# Varying a minibinder against ribosome-recycling factor

A methionine lies among the aspartates and glutamates of a long helix in bacterial ribosome-recycling factor, a greasy side chain on a largely acidic surface. The design studied here is a 65-residue minibinder that lays two helices across this site.

Target sequence: MLDEVFEELKANFDSTLKAYRQTLAKVRTGRANLSMLDGLKVEYYGTPTPLNQVGTCKVADARLITIQPWEKSMLGPIEKAIHMSDLGLNPSNDGTIIRLPVPELTGERRQDLVKQVRRAAEDHKIIIRNHRRDANDMIKELEKDSEISEDEMHRALKSVQESTDQTIARVETFTEEKEKEILEI

Starting binder sequence: GISAAERRSLFRRLYYLIFQLRRVVIRFIRYRRDGSGSEIVEKYDRAQIRRLARKIIRLIEELAA

Here is the predicted structure of the unmutated complex.
């Protein structure tokens, strides 16, 4: 039974961290990255083709993506695919490459996003602490029922606390990294 | 067919699943009544209630087989 308590705790912590990382991934930062173009298809001689199979994409600047088509005839189709997408971006075409500016976030918007991130962090820490409480209550019930000794209970409670502290530290690390990304520091 | 020892083990496991579910349910109700829980925290508790309920049902079916 004690092994099952720690298996459950680990699974709950991992699930909470995964959900937090998914929440952070949805928070837009205003920085250029190639993942913004994931799933974009371009008409290559009548066939929907992934963008990375018709040209070289790179992050030229914090707010600029460049797309170098392997064939110059693809400049138009690529530009059109980006316009028809819901990315909200305005590509420009100079006859050799496509430049895709990513608009900067205002300082006010960046602060709003940081507040949103911090609130999400606090909620996920509450969930982690609830997992700790549930595990602790189960361990105490096992000792009350004589399934484990008092010494086993105290060692288990200490292990739960250590695992909790490590998990909270990971939330804080993810939060700090995201805040730096939003604030561009 | 399961042995008497296996059956006792499954009933013990069932007892602790019900104990765990009760703890989550009480917390969910308290947060809802106090207005103190966030949407994210409530969503997580609701998901956990579902998961524990499924485990309990599966274990009851195993005991009844």
């Amino acid at each position: 039974m004690l092994d099952e308590v720690f298996e459950e705790l680990k699974a709950n912590f991992d699930s909470t961290l995964k959900a937090y990382r998914q929440t952070l991934a949805k928070v837009r930062t205003g920085r250029a990255n190639l993942s913004m173009l994931d799933g974009l298809k371009v008409e290559y001689y009548g066939t929907p083709t992934p963008l990375n199979q018709v040209g070289t994409c790179k992050v030229a600047d914090a707010r600029l993506i460049t797309i170098q088509p392997w064939e110059k005839s693809m400049l138009g189709p690529i530009e059109k695919a980006i316009h028809m997408s819901d990315l909200g971006l305005n590509p420009s075409n100079d006859g050799t490459i496509i430049r895709l500016p990513v608009p900067e976030l205002t300082g006010e918007r960046r602060q709003d996003l940081v507040k949103q991130v911090r609130r999400a962090a606090e909620d996920h820490k509450i969930i982690i602490r609830n997992h700790r409480r549930d595990a602790n209550d189960m361990i105490k019930e096992l000792e009350k029922d004589s399934e484990i000794s008092e010494d086993e209970m105290h060692r288990a409670l200490k292990s739960v606390q250590e695992s909790t502290d490590q998990t909270i530290a990971r939330v804080e690390t993810f939060t700090e990294e995201k805040e730096k990304e939003i604030l561009e520091i | 067919g399961i042995s008497a020892a296996e059956r006792r083990s499954l009933f013990r496991r069932l007892y602790y699943l019900i104990f765990q579910l009760r703890r989550v349910v009480i917390r969910f109700i308290r947060y809802r009544r106090d207005g103190s829980g966030s949407e994210i925290v409530e969503k997580y508790d609701r998901a956990q209630i579902r998961r524990l309920a499924r485990k309990i049902i599966r274990l009851i079916e195993e005991l009844a087989a």

All structures and effects on binding are computed, and none is measured in an experiment.

In the starting model, the binder's first helix places Y16 and F19 against that methionine, target M138. Along the same helix, R12, R23 and R27 form salt bridges with target E147, D137 and D134, respectively. The second helix covers target I127 and reaches target E8 through R51 and K55. Every substitution below is in the binder, and each variant is built on the best design so far and compared with it.

## A4P and R12K

With A4P and R12K in place, the binder is predicted to outbind the starting design. Position 4, early in the first helix, has no lasting contact with the target as either alanine or proline. At position 12, arginine rests against target M1 and pairs with target E147, while lysine keeps the salt bridge and lies against E147 itself. This small rearrangement does not clearly explain the gain, and the variant cannot show which substitution is responsible. Both are carried forward.

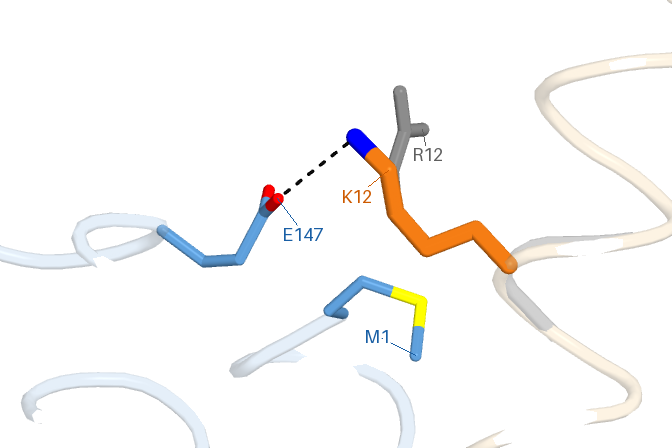
R12K beside target M1 and E147, with the old side chain in gray, the new one in orange and target residues in blue. These views use one predicted model apiece and draw its polar contacts as dashes; the discussion ignores those that don't recur across predictions.

## Y44S

Y44S, when placed in the best design so far, shifts predicted binding favorably. The tyrosine, on the second helix, lies across target T16, A19 and I127, and the serine keeps only the contact with I127. One reading is that the ring is too bulky for this spot and that a small side chain lets the helix settle more comfortably. Touching more of the target is not always an advantage. S44 is kept.

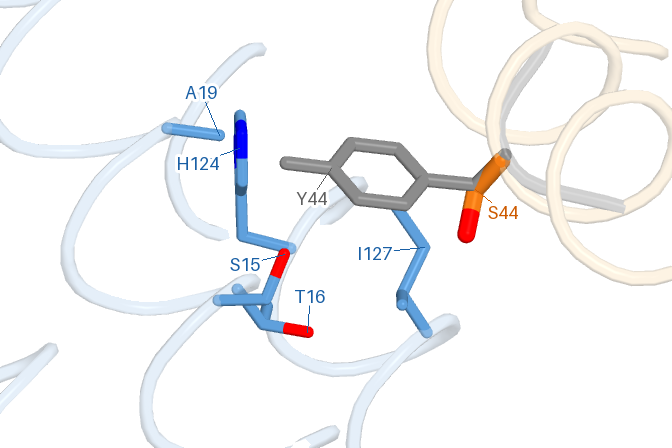
Y44S with target S15, T16, A19, H124 and I127.

## R23N and S44L

The variant carrying R23N and S44L shows a large loss in computed affinity. On the first helix, R23 lies along target D137 and forms a salt bridge with it, whereas the shorter, neutral asparagine only grazes target D134 and D137. Leucine at 44 touches target A19 as well as I127. Elsewhere, binder R13 gains contact with target E4, and binder V41 loses target I126.

The missing salt bridge is a likely cause, and renewed bulk at 44 may add to it, but the effects are not separated here. Neither substitution is kept.

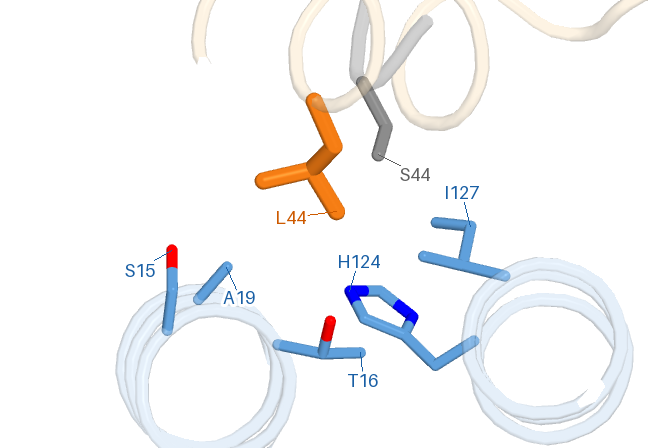
S44L with target S15, T16, A19, H124 and I127.

## F19L

For F19L, the predicted verdict is a loss. The phenylalanine on the first helix spreads over target D137, M138 and E141. Leucine reaches only E141, and binder Y15 also loses its hydrogen bond to that glutamate. Hydrophobicity alone seems insufficient here, probably because it takes a broad ring to cover both the methionine and the carbon portions of the neighboring acids. F19 stays.

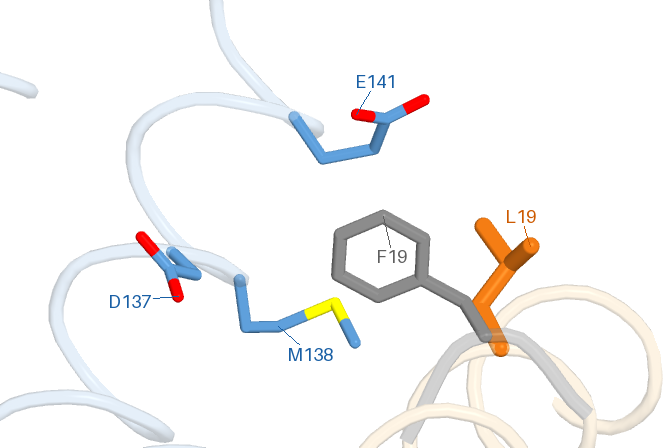
F19L with target D137, M138 and E141.

## K12R

With K12R in place, modelled binding is about the same as for the best design so far. In this comparison lysine lies against target M1 and E147, and the restored arginine gives up that packing but retains the salt bridge to E147. Either positive side chain appears to serve, which cautions against crediting the earlier gain to R12K alone. The design keeps K12.

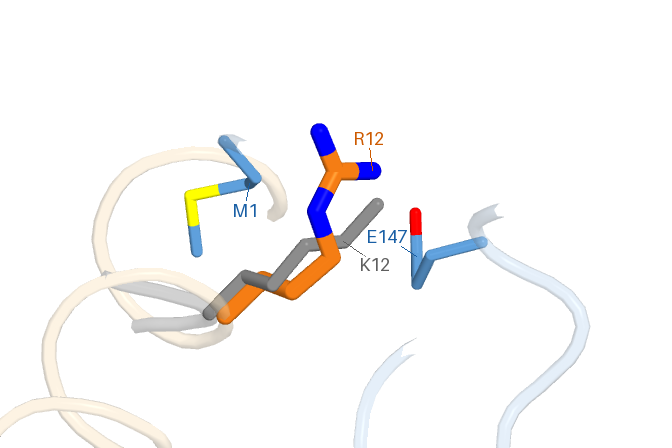
K12R with target M1 and E147.

## R23Q, R27M, I40Q and S44E

The computed binding verdict on R23Q, R27M, I40Q and S44E together is much worsened. The variant cannot be placed reliably on the target, so only the old contacts can be described. Binder R23 and R27 pair with target D137 and D134, I40 rests on target D123 and H124, and S44 touches target I127.

Removing two positive charges and adding a negative one plausibly suits this acidic site poorly, although no single substitution can be blamed. All four are dropped.

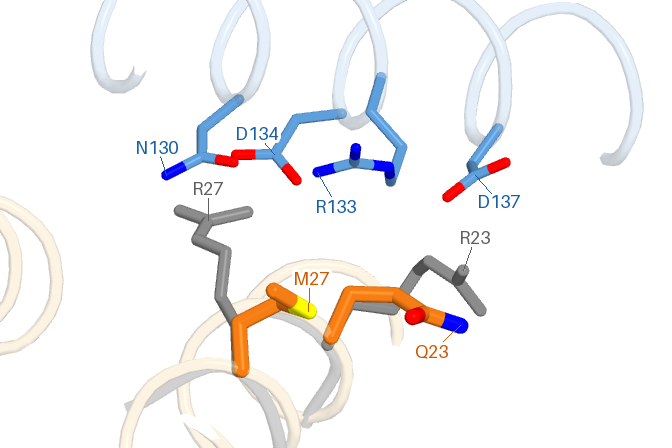
R27M and R23Q laid onto the earlier design's pose, with target N130, R133, D134 and D137.

## K12Y

Carrying K12Y, the binder is expected to underperform the best design so far. Lysine contacts target M1 and forms a salt bridge with E147, in a target loop, while tyrosine merely brushes E147. Since arginine does about as well as lysine and a neutral ring does worse, positive charge looks like the useful property at position 12. K12 is retained.

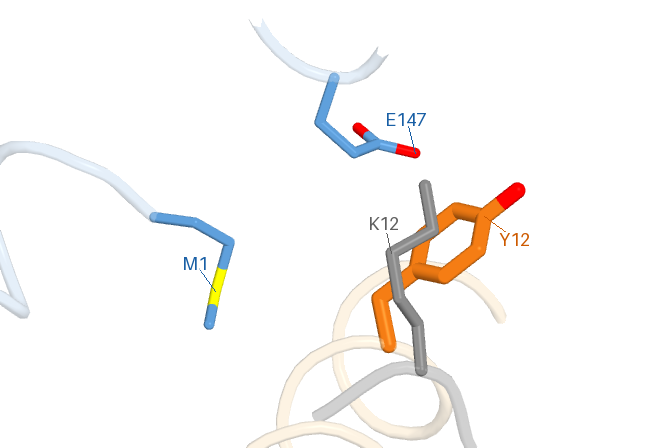
K12Y with target M1 and E147.

## F19H and R23N

F19H and R23N, introduced together, shift predicted binding unfavorably. Histidine keeps the contact with target E141 but loses those that phenylalanine makes with target D137 and M138, much as leucine does. Asparagine again trades the salt bridge with D137 for a glancing touch. Both changes loosen the hold on the same stretch of target helix, so either could contribute, and neither is kept.

The loss is smaller than with R23N and S44L, which suggests, without proving it, that leucine at 44 carries a cost of its own.

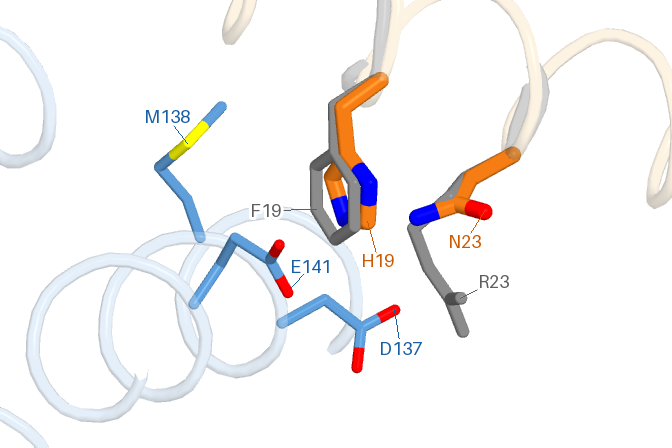
F19H and R23N with target D137, M138 and E141.

## R13E, Y16E, R27K and R51L

Evaluated against the target, the variant with R13E, Y16E, R27K and R51L gives a large loss in predicted affinity. No trustworthy bound arrangement emerges. Before the change, binder Y16 nestles against target M1, M138, E141 and L142 and hydrogen-bonds to D145. Binder R13 touches target M1, while R27 and R51 pair with target D134 and E8.

The new glutamates would face an already negative surface, and one of them displaces a well-packed ring. Leucine at 51 also cannot form a salt bridge. These are plausible causes whose shares are unknown, and the set is discarded.

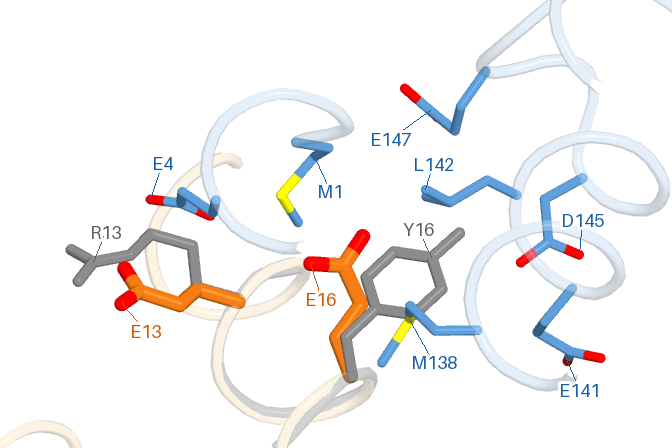
Y16E and R13E laid onto the earlier design's pose, with target M1, E4, M138, E141, L142, D145 and E147.

## Q20W, D45V, Q48M and R51K

For Q20W, D45V, Q48M and R51K, the computed verdict is a gain. Glutamine at 20, on the first helix, touches only target M138. Tryptophan keeps that contact, extends to target E8 and D134, and hydrogen-bonds to D134. Its large ring and NH donor make a reasonable match for a methionine bordered by acids.

On the second helix, K51 preserves the salt bridge with target E8 and adds a hydrogen bond to target N12. Positions 45 and 48 only skim the target before and after, though D45V does remove a negative charge. Meanwhile, binder I40 loses contact with target H124, and V41 with target I127. The tryptophan is the most visible addition, but its effect is not isolated. All four substitutions are carried forward.

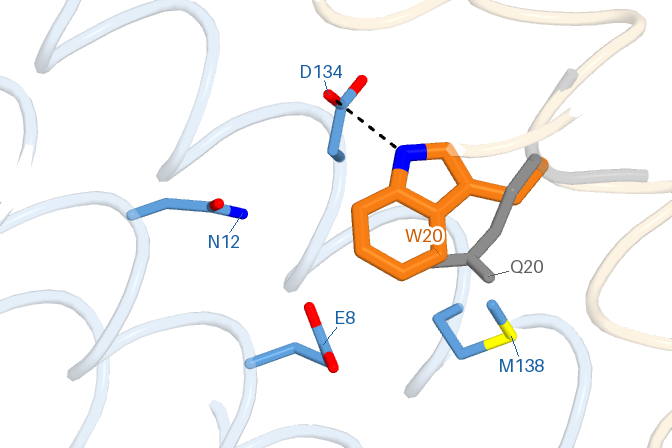
Q20W with target E8, N12, D134 and M138.

## K12W, R27S, M48N and K55R

With K12W, R27S, M48N and K55R in place, modelled binding is far weaker than for the best design so far. Tryptophan at 12 loses the salt bridge to target E147 and finds no stable partner. Serine at 27 gives up arginine's packing against target N130 and its salt bridge to D134, and binder W20 loses its hydrogen bond to D134 too. Position 48 remains marginal, and R55 still pairs with target E8.

Binder I40 and V41 regain target H124 and I127, but binder R30 now sits near the like charge of target R133. The lost charge pairs at 12 and 27 seem the likeliest explanation. None of the four is kept.

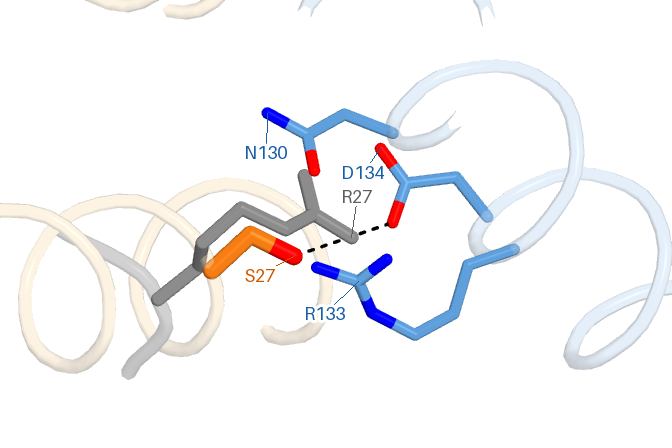
R27S with target N130, R133 and D134.

## I57R

With I57R in the binder, predicted binding holds steady. Neither isoleucine nor arginine at this second-helix position makes a persistent contact with the target. Extra positive charge apparently offers little when it has no partner, even against an acidic site. I57 stays.

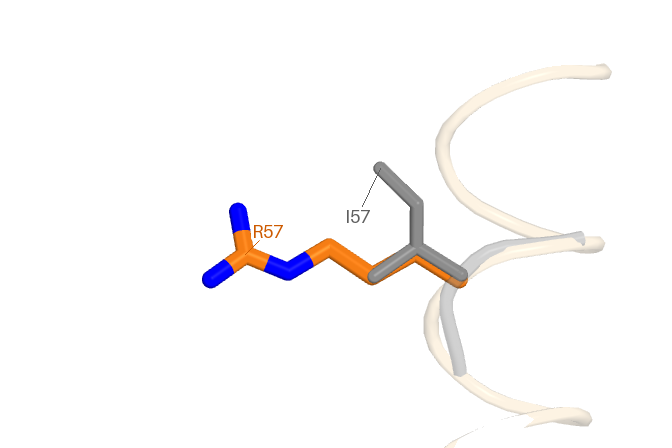
I57R, with no target residue near enough to be drawn.

## Y15H, Y16S, R23H and V24Y

With Y15H, Y16S, R23H and V24Y, the binder is predicted to fall far short of the best design so far. Its position on the target is too uncertain for new contacts to be read. These first-helix substitutions replace Y15, which hydrogen-bonds to target E141, the Y16 ring that lies over target M138 and L142, and R23, the partner of target D137. They also put a large ring where V24 only just reaches target D134. Lost anchoring and crowding are both possible causes, and the variant is set aside.

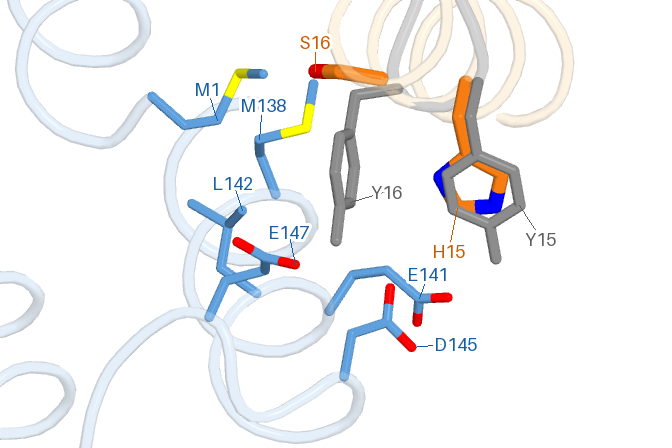
Y16S and Y15H laid onto the earlier design's pose, with target M1, M138, E141, L142, D145 and E147.

## R23Y

R23Y, placed in the best design so far, moves computed binding in an unfavorable direction. The salt bridge to target D137 gives way to a faint contact, and a hydrogen bond gained between binder Y31 and target N130 evidently does not make up for it. Because position 23 changes alone here, the result supports the inference that its charge pair matters, in line with the losses in variants carrying asparagine, glutamine or histidine. R23 is retained.

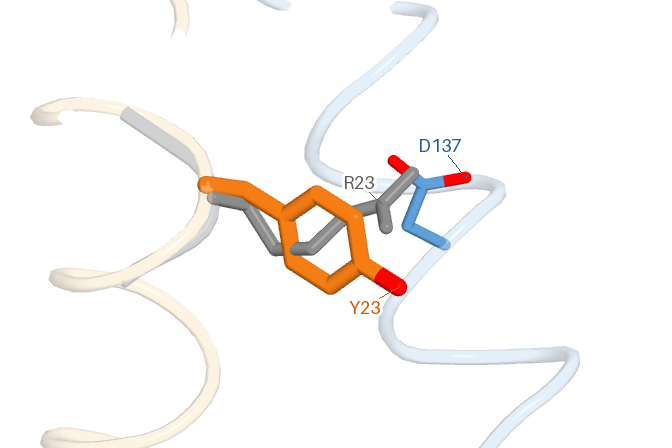
R23Y with target D137.

## I18T

Variant I18T shows essentially no change in predicted affinity. Although it sits next to F19 on the first helix, position 18 has no sustained contact with the target as isoleucine or as threonine. That probably explains why a smaller, more polar side chain is tolerated. The design keeps I18.

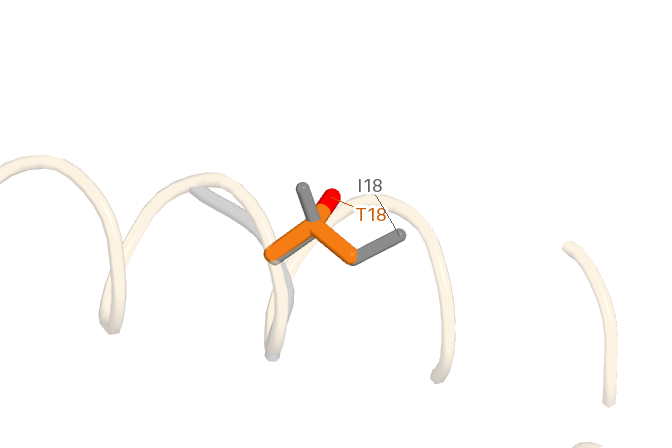
I18T, with no target residue close enough to appear.

## V45L

For V45L, the modelled verdict is neutral. Valine on the second helix just grazes target N130, and the longer leucine does the same. The extra carbon seems to find nothing more to pack against, so V45 stays.

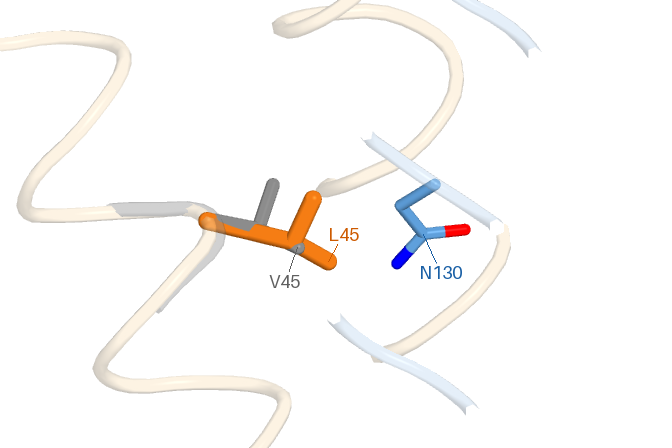
V45L with target N130.

## The final design

The best design overall is the variant that introduces Q20W, D45V, Q48M and R51K on top of A4P, R12K and Y44S. It is predicted to bind far better than the starting design, and its interface is modelled with confidence.

Final binder sequence: GISPAERRSLFKRLYYLIFWLRRVVIRFIRYRRDGSGSEIVEKSVRAMIRKLARKIIRLIEELAA

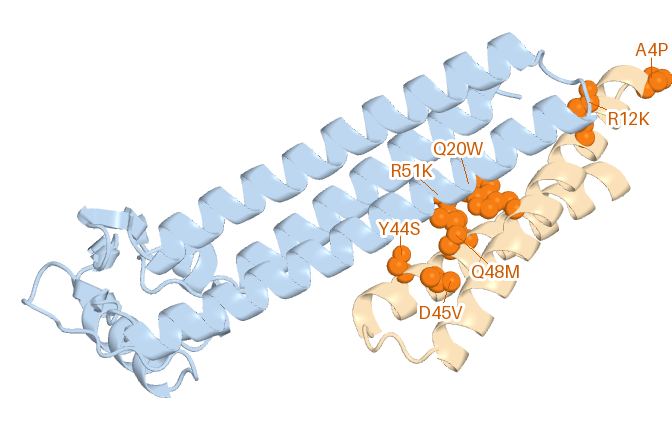
The whole final complex, with the target in pale blue, the binder in pale orange and side chains that differ from the start as orange spheres.

## What this target wants from a binder

The predictions favor aromatic side chains gathered around target M138, supplied by binder Y16, F19 and W20. The evidence is most direct for F19, where leucine alone lowers predicted binding. Y16 and W20 combine packing with hydrogen bonds to target D145 and D134, but they change only alongside other positions.

Around those rings, the predictions favor long positive side chains that each reach a target acid: lysine or arginine at 12 for E147, R23 for D137, R27 for D134, and K51 and K55 for E8. Single substitutions support this at 12 and 23, while the rest depends on contacts and combined variants. At binder position 44, facing target I127, a small serine is preferred to tyrosine.

The changes to avoid are neutral replacements for the paired charges, smaller side chains in the aromatic cluster and, probably, bulk at 44 or new acids facing the site. The single substitutions at binder positions 18, 45 and 57, which have little or no contact with the target, leave predicted binding about where it is.